# A nanobody against an eL8/eL30/eS12/Gadd45 domain protein

The binder covers a surface made of two helical stretches, neighboring strands and short loops, where charged and hydrophobic side chains lie close together. This surface belongs to a ribosomal protein eL8/eL30/eS12/Gadd45 domain-containing protein from Selenomonadaceae, possibly just one domain of it. Every structure and binding outcome here is computed, and none is measured.

Target sequence: MDARMESRIENLLSMAARARRIVSGAFMAEETLRKGRGKYLLLAADAAEETKRKFLDMAERDRVPHVELMTTERLGRCLGKEYRAVAVLIDSGFAERLGAYLHEISTGVD

Starting nanobody (VHH): EVQLVESGGGVVQPGGSLRLSCVASRINIAFSSHAWYRQTPGNQRDWLATIRIIGSPLYADSVKGRFTVSRDNAKNTVYLQMNSLRPEDTALYYCRDNVLGYWGQGTLVTVSS

Co-folded model of the target and the binder:
């Protein structure tokens, strides 16, 4: 993923944080997914494998789309935190926008 | 648009094996996570297995040891090898791209004695 696309995703996540449409941290993310309120799961690429497996299992069970990208430092920074291994979008609009950016990456522009 | 097409379903006796294929178009499977699900009438789609970009595949307890997910990046295809099939494995099987949340149309597997 190039730096320009990472910036667009970071800006989207920052906007979601300001709008209170994203939760982060293991406790809040787990509660959100368990209650069926998660719309998109984000895992930092450098998160511990045990953490990734836990949250991936939860997302798969509820058919929540998900991606591994960014470092814990960068994901945390987007959300106004120092470090975050996991975040969950709770808004379908932001989730659809994120999906659109990721689609551009996987198929090329346009 | 992204398209996922499953194939390889059919009728098989208990204890038998099948290999399902999921051919993707307009998405490069090498850069995405993919999963297999199955559905019986009146129920939600149940997760079975996930193949990640990096890391070990994940399996639901109900199929661990019997099913194996794999991929061939050159053919842009994801596979589900199903061994030791049981009547309760009878279902419509779907592949899914986890990043975009896109589904195939499904392939029917019938295990009957």
């Amino acid at each position: 993923m190039d730096a320009r696309m990472e910036s667009r995703i970071e800006n989207l996540l920052s906007m979601a944080a300001r709008a209170r449409r994203i939760v982060s941290g293991a406790f809040m993310a787990e509660e959100t997914l368990r209650k069926g309120r998660g719309k998109y799961l984000l895992l930092a690429a450098d998160a511990a494998e045990e953490t990734k497996r836990k949250f991936l299992d939860m997302a798969e069970r509820d058919r929540v789309p998900h991606v591994e990208l960014m470092t814990t430092e960068r994901l945390g920074r987007c959300l106004g935190k120092e470090y975050r291994a996991v975040a969950v979008l709770i808004d379908s609009g932001f989730a659809e926008r994120l999906g659109a950016y990721l689609h551009e990456i996987s198929t090329g522009v346009d | 648009e992204v398209q996922l097409v499953e194939s390889g379903g059919g009728v098989v006796q208990p204890g038998g094996s099948l290999r399902l294929s999921c051919v993707a178009s307009r998405i490069n499977i090498a850069f995405s996570s993919h999963a297999w699900y199955r559905q019986t009438p009146g129920n939600q789609r149940d997760w079975l297995a996930t193949i990640r970009i990096i890391g070990s595949p994940l399996y639901a307890d109900s199929v661990k040891g019997r099913f194996t997910v794999s991929r061939d990046n050159a053919k842009n295809t994801v596979y589900l090898q199903m061994n030791s099939l049981r009547p309760e494995d009878t279902a419509l099987y779907y592949c899914r791209d986890n990043v975009l949340g896109y589904w195939g149309q499904g392939t029917l597997v019938t295990v009957s004695s």

Residues are numbered sequentially along each chain, without an antibody numbering scheme. Substitutions are always in the binder, and each design is compared with the parent, the best design up to that point.

## Target E49 and the CDR3 contacts

Problem 1. In CDR2, binder R52 forms a salt bridge with target E49 but also lies near the positive target R53. What does R52T do?

Solution. It is predicted to weaken binding sharply, and the model finds no reliable placement for the binder. Threonine is too short and uncharged to replace the salt bridge, which probably outweighs any repulsion from R53.

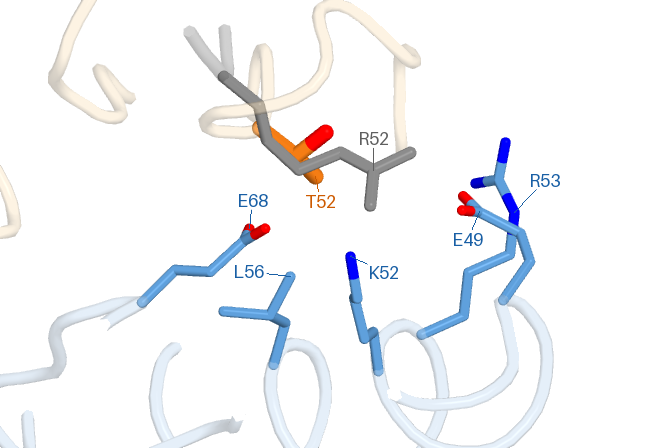
R52T near target E49, R53 and E68, with the old side chain gray, the new one orange and target residues blue. In every panel, a dashed line is a polar contact in that particular model; only those that persist from model to model count as bonds in the text.

Problem 2. In CDR3, binder V99 hydrogen-bonds through its backbone to target Y40 and packs against target L102. Binder L100 rests on target L102 and H103. How does V99A with L100E fare?

Solution. The pair is expected to reduce affinity greatly, leaving the binding geometry uncertain. Alanine offers less packing surface and glutamate brings charge to a hydrophobic contact, so either could be responsible.

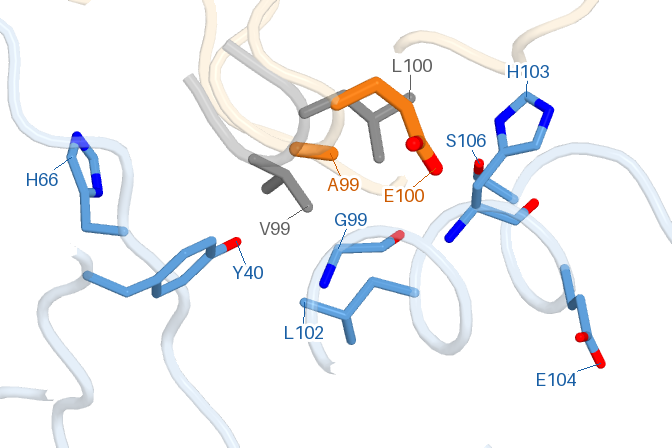
V99A and L100E, overlaid on the parent's pose, near target Y40, L102 and H103.

Problem 3. CDR3 residue N98 hydrogen-bonds to target E60 and H66, also pairing backbones with H66 and packing against it. What follows from N98W?

Solution. By the model, this design is far less likely to bind, and it has no well-defined pose. Tryptophan probably crowds a site suited to a small polar group.

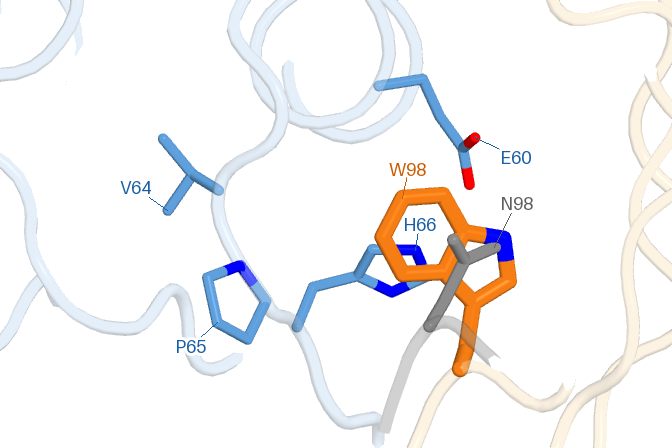
N98W beside target E60, P65 and H66.

Problem 4. Binder R52 pairs with target E49, while binder V99 contacts target Y40 and L102. What happens with R52T and V99M together?

Solution. They are predicted to destabilize the complex severely, with no dependable structure emerging. R52T does this alone, so the result says little about methionine.

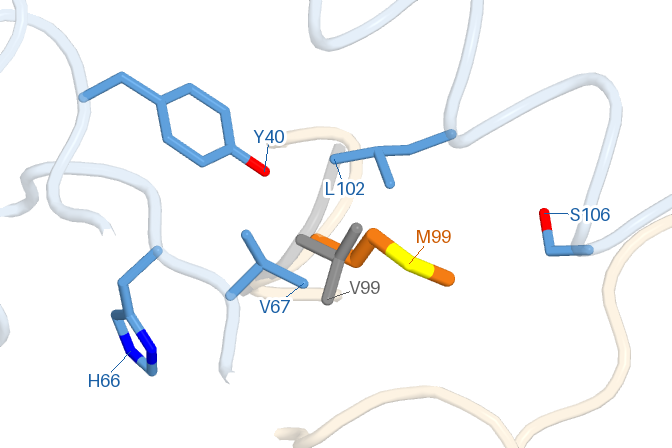
V99M, overlaid on the parent's pose, near target Y40, V67 and L102.

## Around target E60, H66 and H103

Problem 5. CDR2 residue T50 packs against target E60 and hydrogen-bonds to it, while G101 in CDR3 has no consistent target contact. What is the effect of T50S with G101A?

Solution. The combination is expected to enhance affinity and becomes the parent. Binder S50 keeps the hydrogen bond, A101 grazes target P65, and binder Y102 now packs against target H103. Alanine may steady CDR3 by limiting backbone flexibility, though its contribution cannot be separated from serine's.

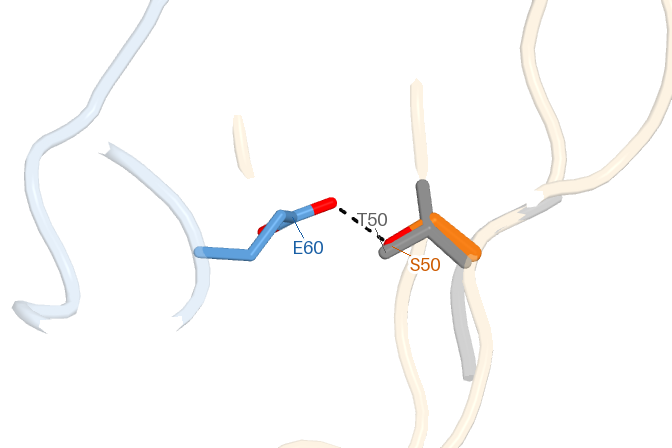
T50S beside target E60.

Problem 6. S33 in CDR1 only brushes target H66, and binder S50 hydrogen-bonds to target E60. How do S33T and the reversion S50T compare?

Solution. Together they are predicted to strengthen binding, and both carry forward. Binder T33 packs against H66, and T50 regains its packing on E60. Binder S56 and P57 also gain backbone hydrogen bonds to target R53. The added methyl groups plausibly tighten the fit, but neither is tested alone.

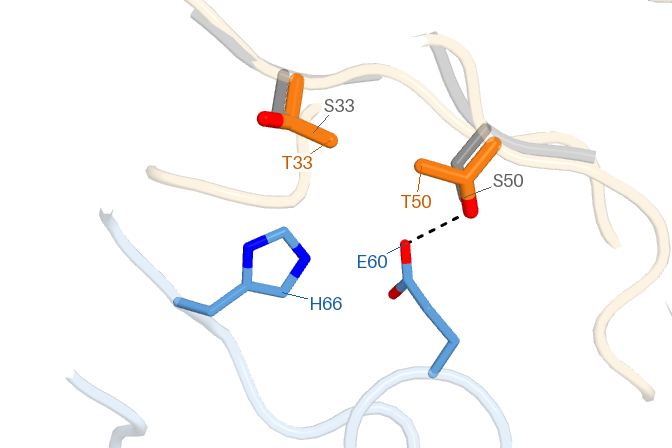
S50T and S33T near target E60 and H66.

Problem 7. Binder L100 lies against target L102 and H103. What does L100G do?

Solution. A large reduction in affinity is expected, and the binder's position becomes uncertain. Glycine removes the hydrophobic side chain and may also loosen the loop. This suggests that L100E could account for the earlier loss with V99A.

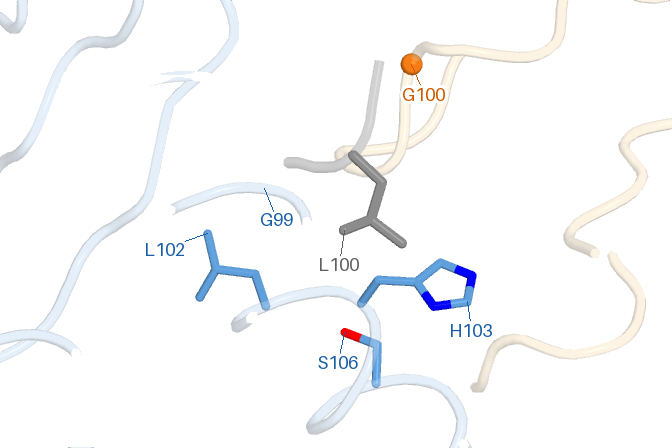
L100G, overlaid on the parent's pose, near target L102 and H103.

Problem 8. In CDR3, R96 packs against target R63 and hydrogen-bonds to its backbone. Binder Y102 packs against and hydrogen-bonds to target H103. What comes of R96D with Y102N?

Solution. The model rates this design much less likely to bind and cannot place it with confidence. Aspartate might seem a natural partner for R63, but it cannot donate the hydrogen bond that arginine gives the backbone. Asparagine also gives up an aromatic ring, so the cause remains ambiguous.

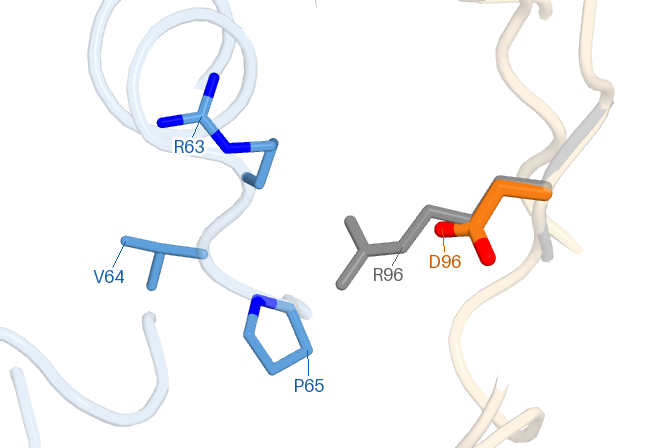
R96D, overlaid on the parent's pose, near target R63, V64 and P65.

## Along the helix from target E49 to R61

Problem 9. CDR2 residue L58 packs against target R53 and L56. How does L58Y change things?

Solution. It is predicted to weaken binding. Tyrosine keeps those contacts and reaches target E60, adding packing and a hydrogen bond. However, binder W47 loses its packing on target R61, binder R52 leaves target L56, and binder S56 loses its hydrogen bond to target R53. The larger ring seems to gain locally at its neighbors' expense.

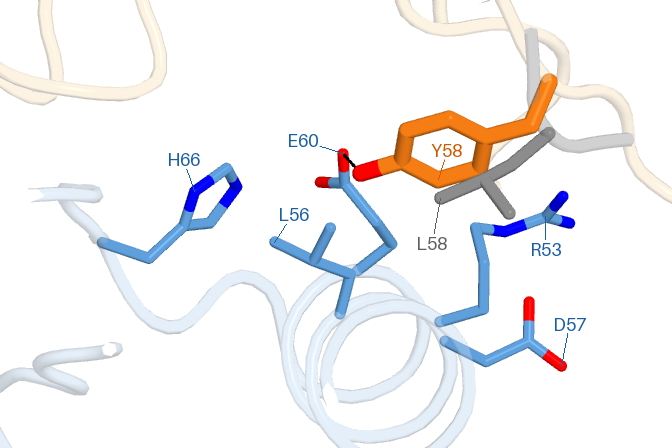
L58Y among target R53, L56, D57 and E60.

Problem 10. The parent keeps L58 against target R53 and L56, and its A101 lightly touches target P65. What about L58D with A101W?

Solution. Binding is predicted to weaken drastically, and no trustworthy arrangement is found. Aspartate may suit the hydrophobic L56 contact poorly, tryptophan may crowd CDR3, or both.

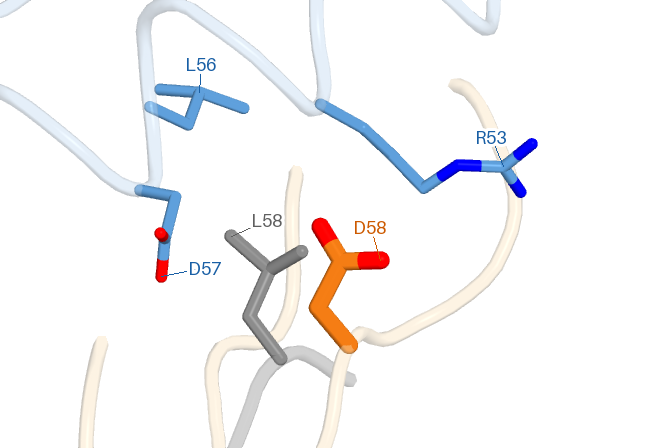
L58D near target R53, L56 and D57.

Problem 11. Binder R52 bridges to target E49, packs against target L56 and sits near target R53. What does the charge reversal R52E do?

Solution. It is expected to reduce affinity steeply, leaving the pose unresolved. Glutamate could in principle pair with R53, but it would repel E49. Taken with R52T, this points to a need for a long, positive side chain.

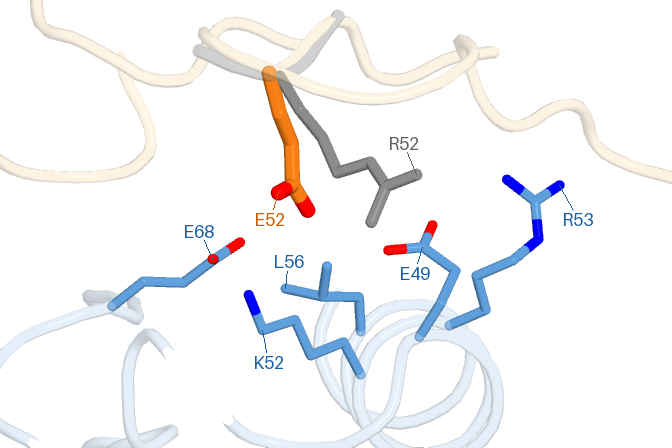
R52E, overlaid on the parent's pose, near target E49, K52, R53 and E68.

Problem 12. Binder T50 hydrogen-bonds to and packs against target E60, and binder V99 contacts target Y40 and L102. How do T50I and V99I fare?

Solution. Strong destabilization of the complex is predicted, with no clear binding mode. Isoleucine lacks the hydroxyl that both threonine and serine offer E60. That is a plausible cause, although V99I may contribute.

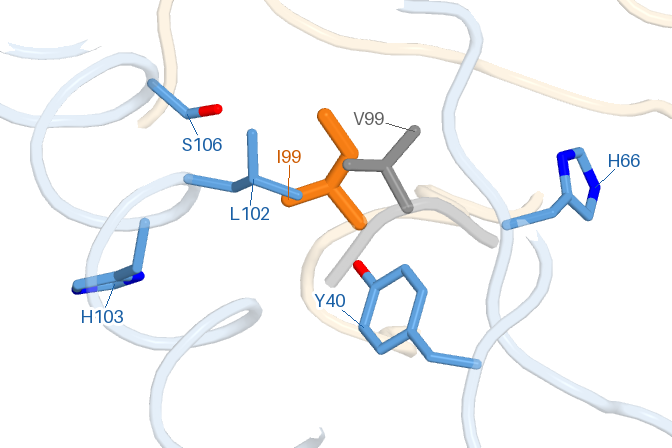
V99I near target Y40, H66 and L102.

Problem 13. Binder N98 hydrogen-bonds to target E60, and both packs and pairs backbones with target H66. What is the effect of N98S?

Solution. This substitution is predicted to stabilize the complex and passes into the parent. Serine makes the same contacts, so they do not explain the gain. A smaller polar group may simply fit more easily, consistent with the result for tryptophan.

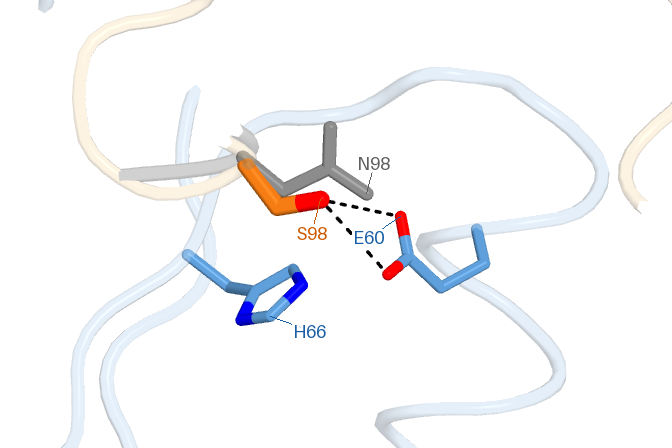
N98S beside target E60 and H66.

## The helix around target S106 and the E60 site

Problem 14. N28 in CDR1 has no lasting target contact, and binder V99 touches target Y40 and L102. What do N28Y and V99M do together?

Solution. The new design is more likely to bind, by the model, and becomes the parent. Binder Y28 pairs backbones with target S106 and packs against target T107. M99 keeps valine's contacts and also reaches target V67. Binder F31 gains a backbone hydrogen bond to S106, and binder R52 adds a salt bridge to target E68.

Either substitution could drive the gain. Methionine is evidently tolerated here, which supports R52T as the cause of the loss in Problem 4.

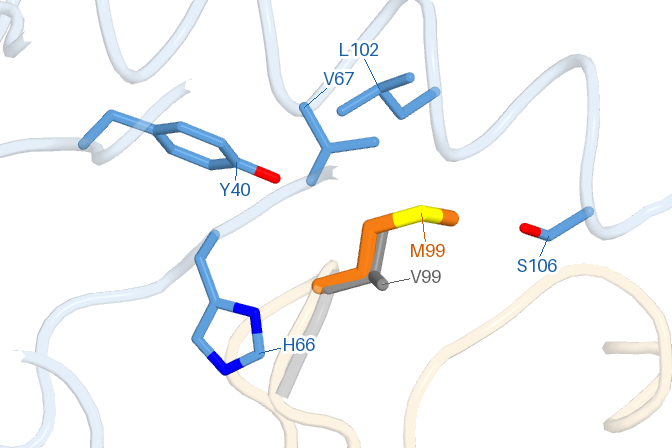
V99M near target Y40, V67 and L102.

Problem 15. CDR1 residue I27 packs against target S106. What follows from I27N?

Solution. The model predicts much weaker binding and settles on no reliable pose. Although S106 is polar, this contact seems to need nonpolar bulk. Isoleucine may also help hold CDR1 in shape.

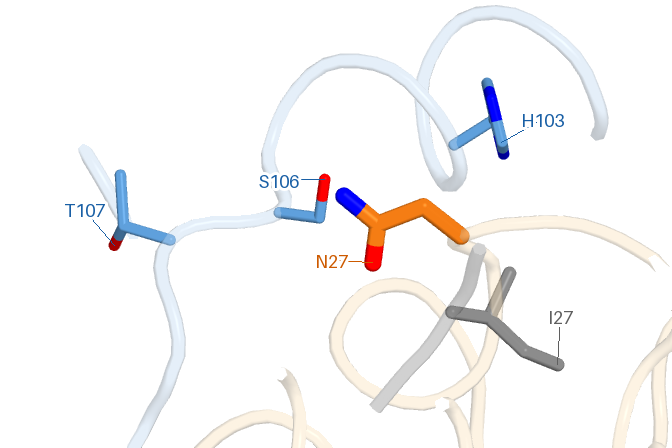
I27N near target H103, S106 and T107.

Problem 16. In CDR1, R26 skims target T107, while F31 packs against target S106 and makes a backbone hydrogen bond to it. How does R26N with F31L compare?

Solution. Affinity is expected to stay about the same, and the parent is retained. Both new residues reproduce the old contacts. Position 26 is probably peripheral, and leucine appears to supply enough packing at 31.

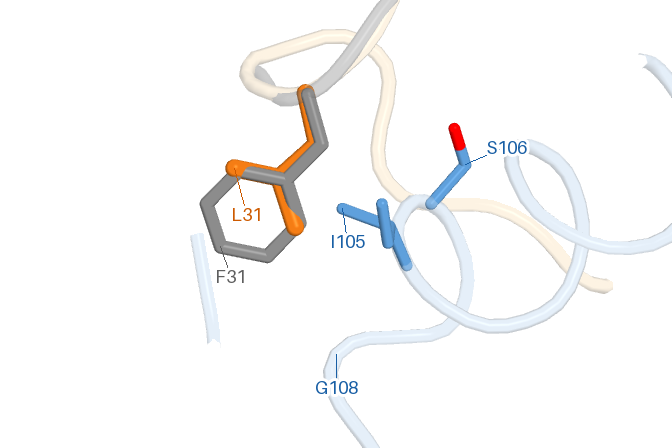
F31L near target I105, S106 and G108.

Problem 17. A35 in CDR1 makes slight contact with target E60, and binder Y102 packs against target H103. What happens with A35R and Y102F?

Solution. The pair is predicted to destabilize the complex greatly, leaving the binder without a definite placement. Arginine complements E60 in charge but may not fit in alanine's space. Phenylalanine keeps the ring and seems the milder change, though the lost hydroxyl could matter.

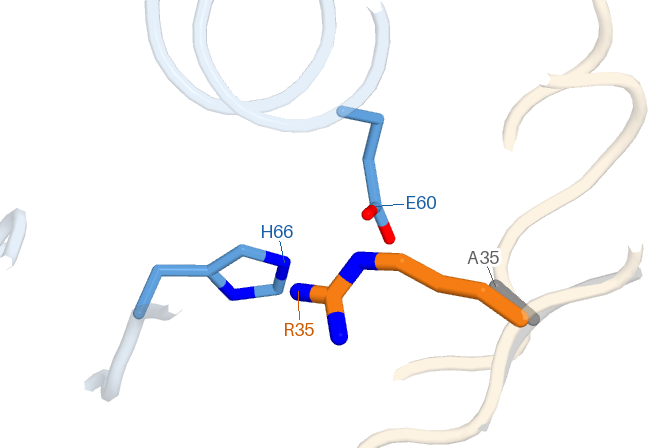
A35R, overlaid on the parent's pose, near target E60 and H66.

Problem 18. Binder T50 and S98 both hydrogen-bond to target E60, and S98 also pairs backbones with target H66. What do T50K and S98R do?

Solution. They are expected to reduce affinity sharply, and the modelled pose is unreliable. Long, positive side chains probably overfill the space around E60, though the effect cannot be assigned to either alone.

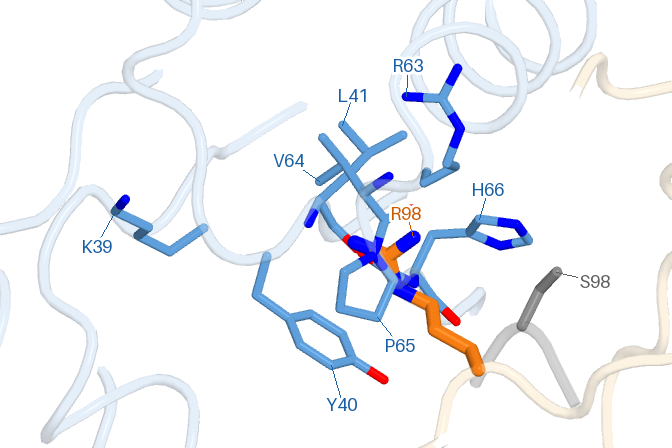
S98R, overlaid on the parent's pose, near target R63, P65 and H66.

## What the target wants

The best design comes from Problem 14 and carries N28Y, S33T, N98S, V99M and G101A. It has a confidently modelled interface and is predicted to bind far more strongly than the starting nanobody.

Final sequence: EVQLVESGGGVVQPGGSLRLSCVASRIYIAFSTHAWYRQTPGNQRDWLATIRIIGSPLYADSVKGRFTVSRDNAKNTVYLQMNSLRPEDTALYYCRDSMLAYWGQGTLVTVSS

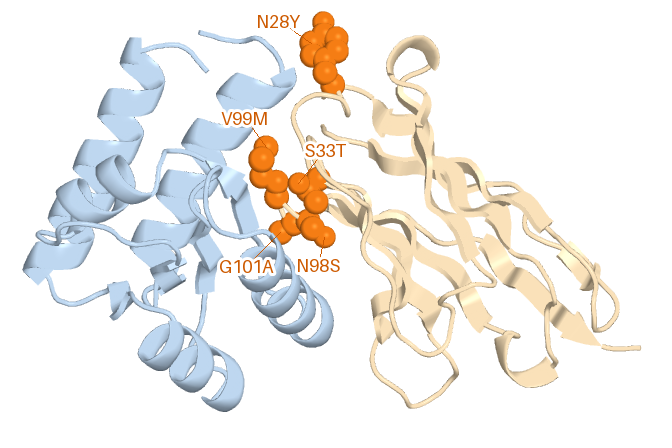
The final complex, with the target pale blue, the binder pale orange and side chains that differ from the start as orange spheres.

Around target E60 and H66, the predictions favor small hydroxyl side chains at binder positions 33, 50 and 98. They favor arginine at binder 52, facing target E49 and E68, and leucine at 58, against target R53 and L56.

Hydrophobic packing carries the other side of the modelled interface. Binder M99 and L100 cover target V67, L102 and H103, helped by binder Y102, while binder I27, Y28 and a hydrophobic residue at 31 meet target S106 and T107. Target R63 is held by binder R96 and the framework residues Y37, Q44, R45 and W103, although the framework's role goes untested.

The predictions argue against removing the positive charge at binder 52, stripping nonpolar bulk from 27 or 100, and crowding target E60 with large side chains, even those of complementary charge.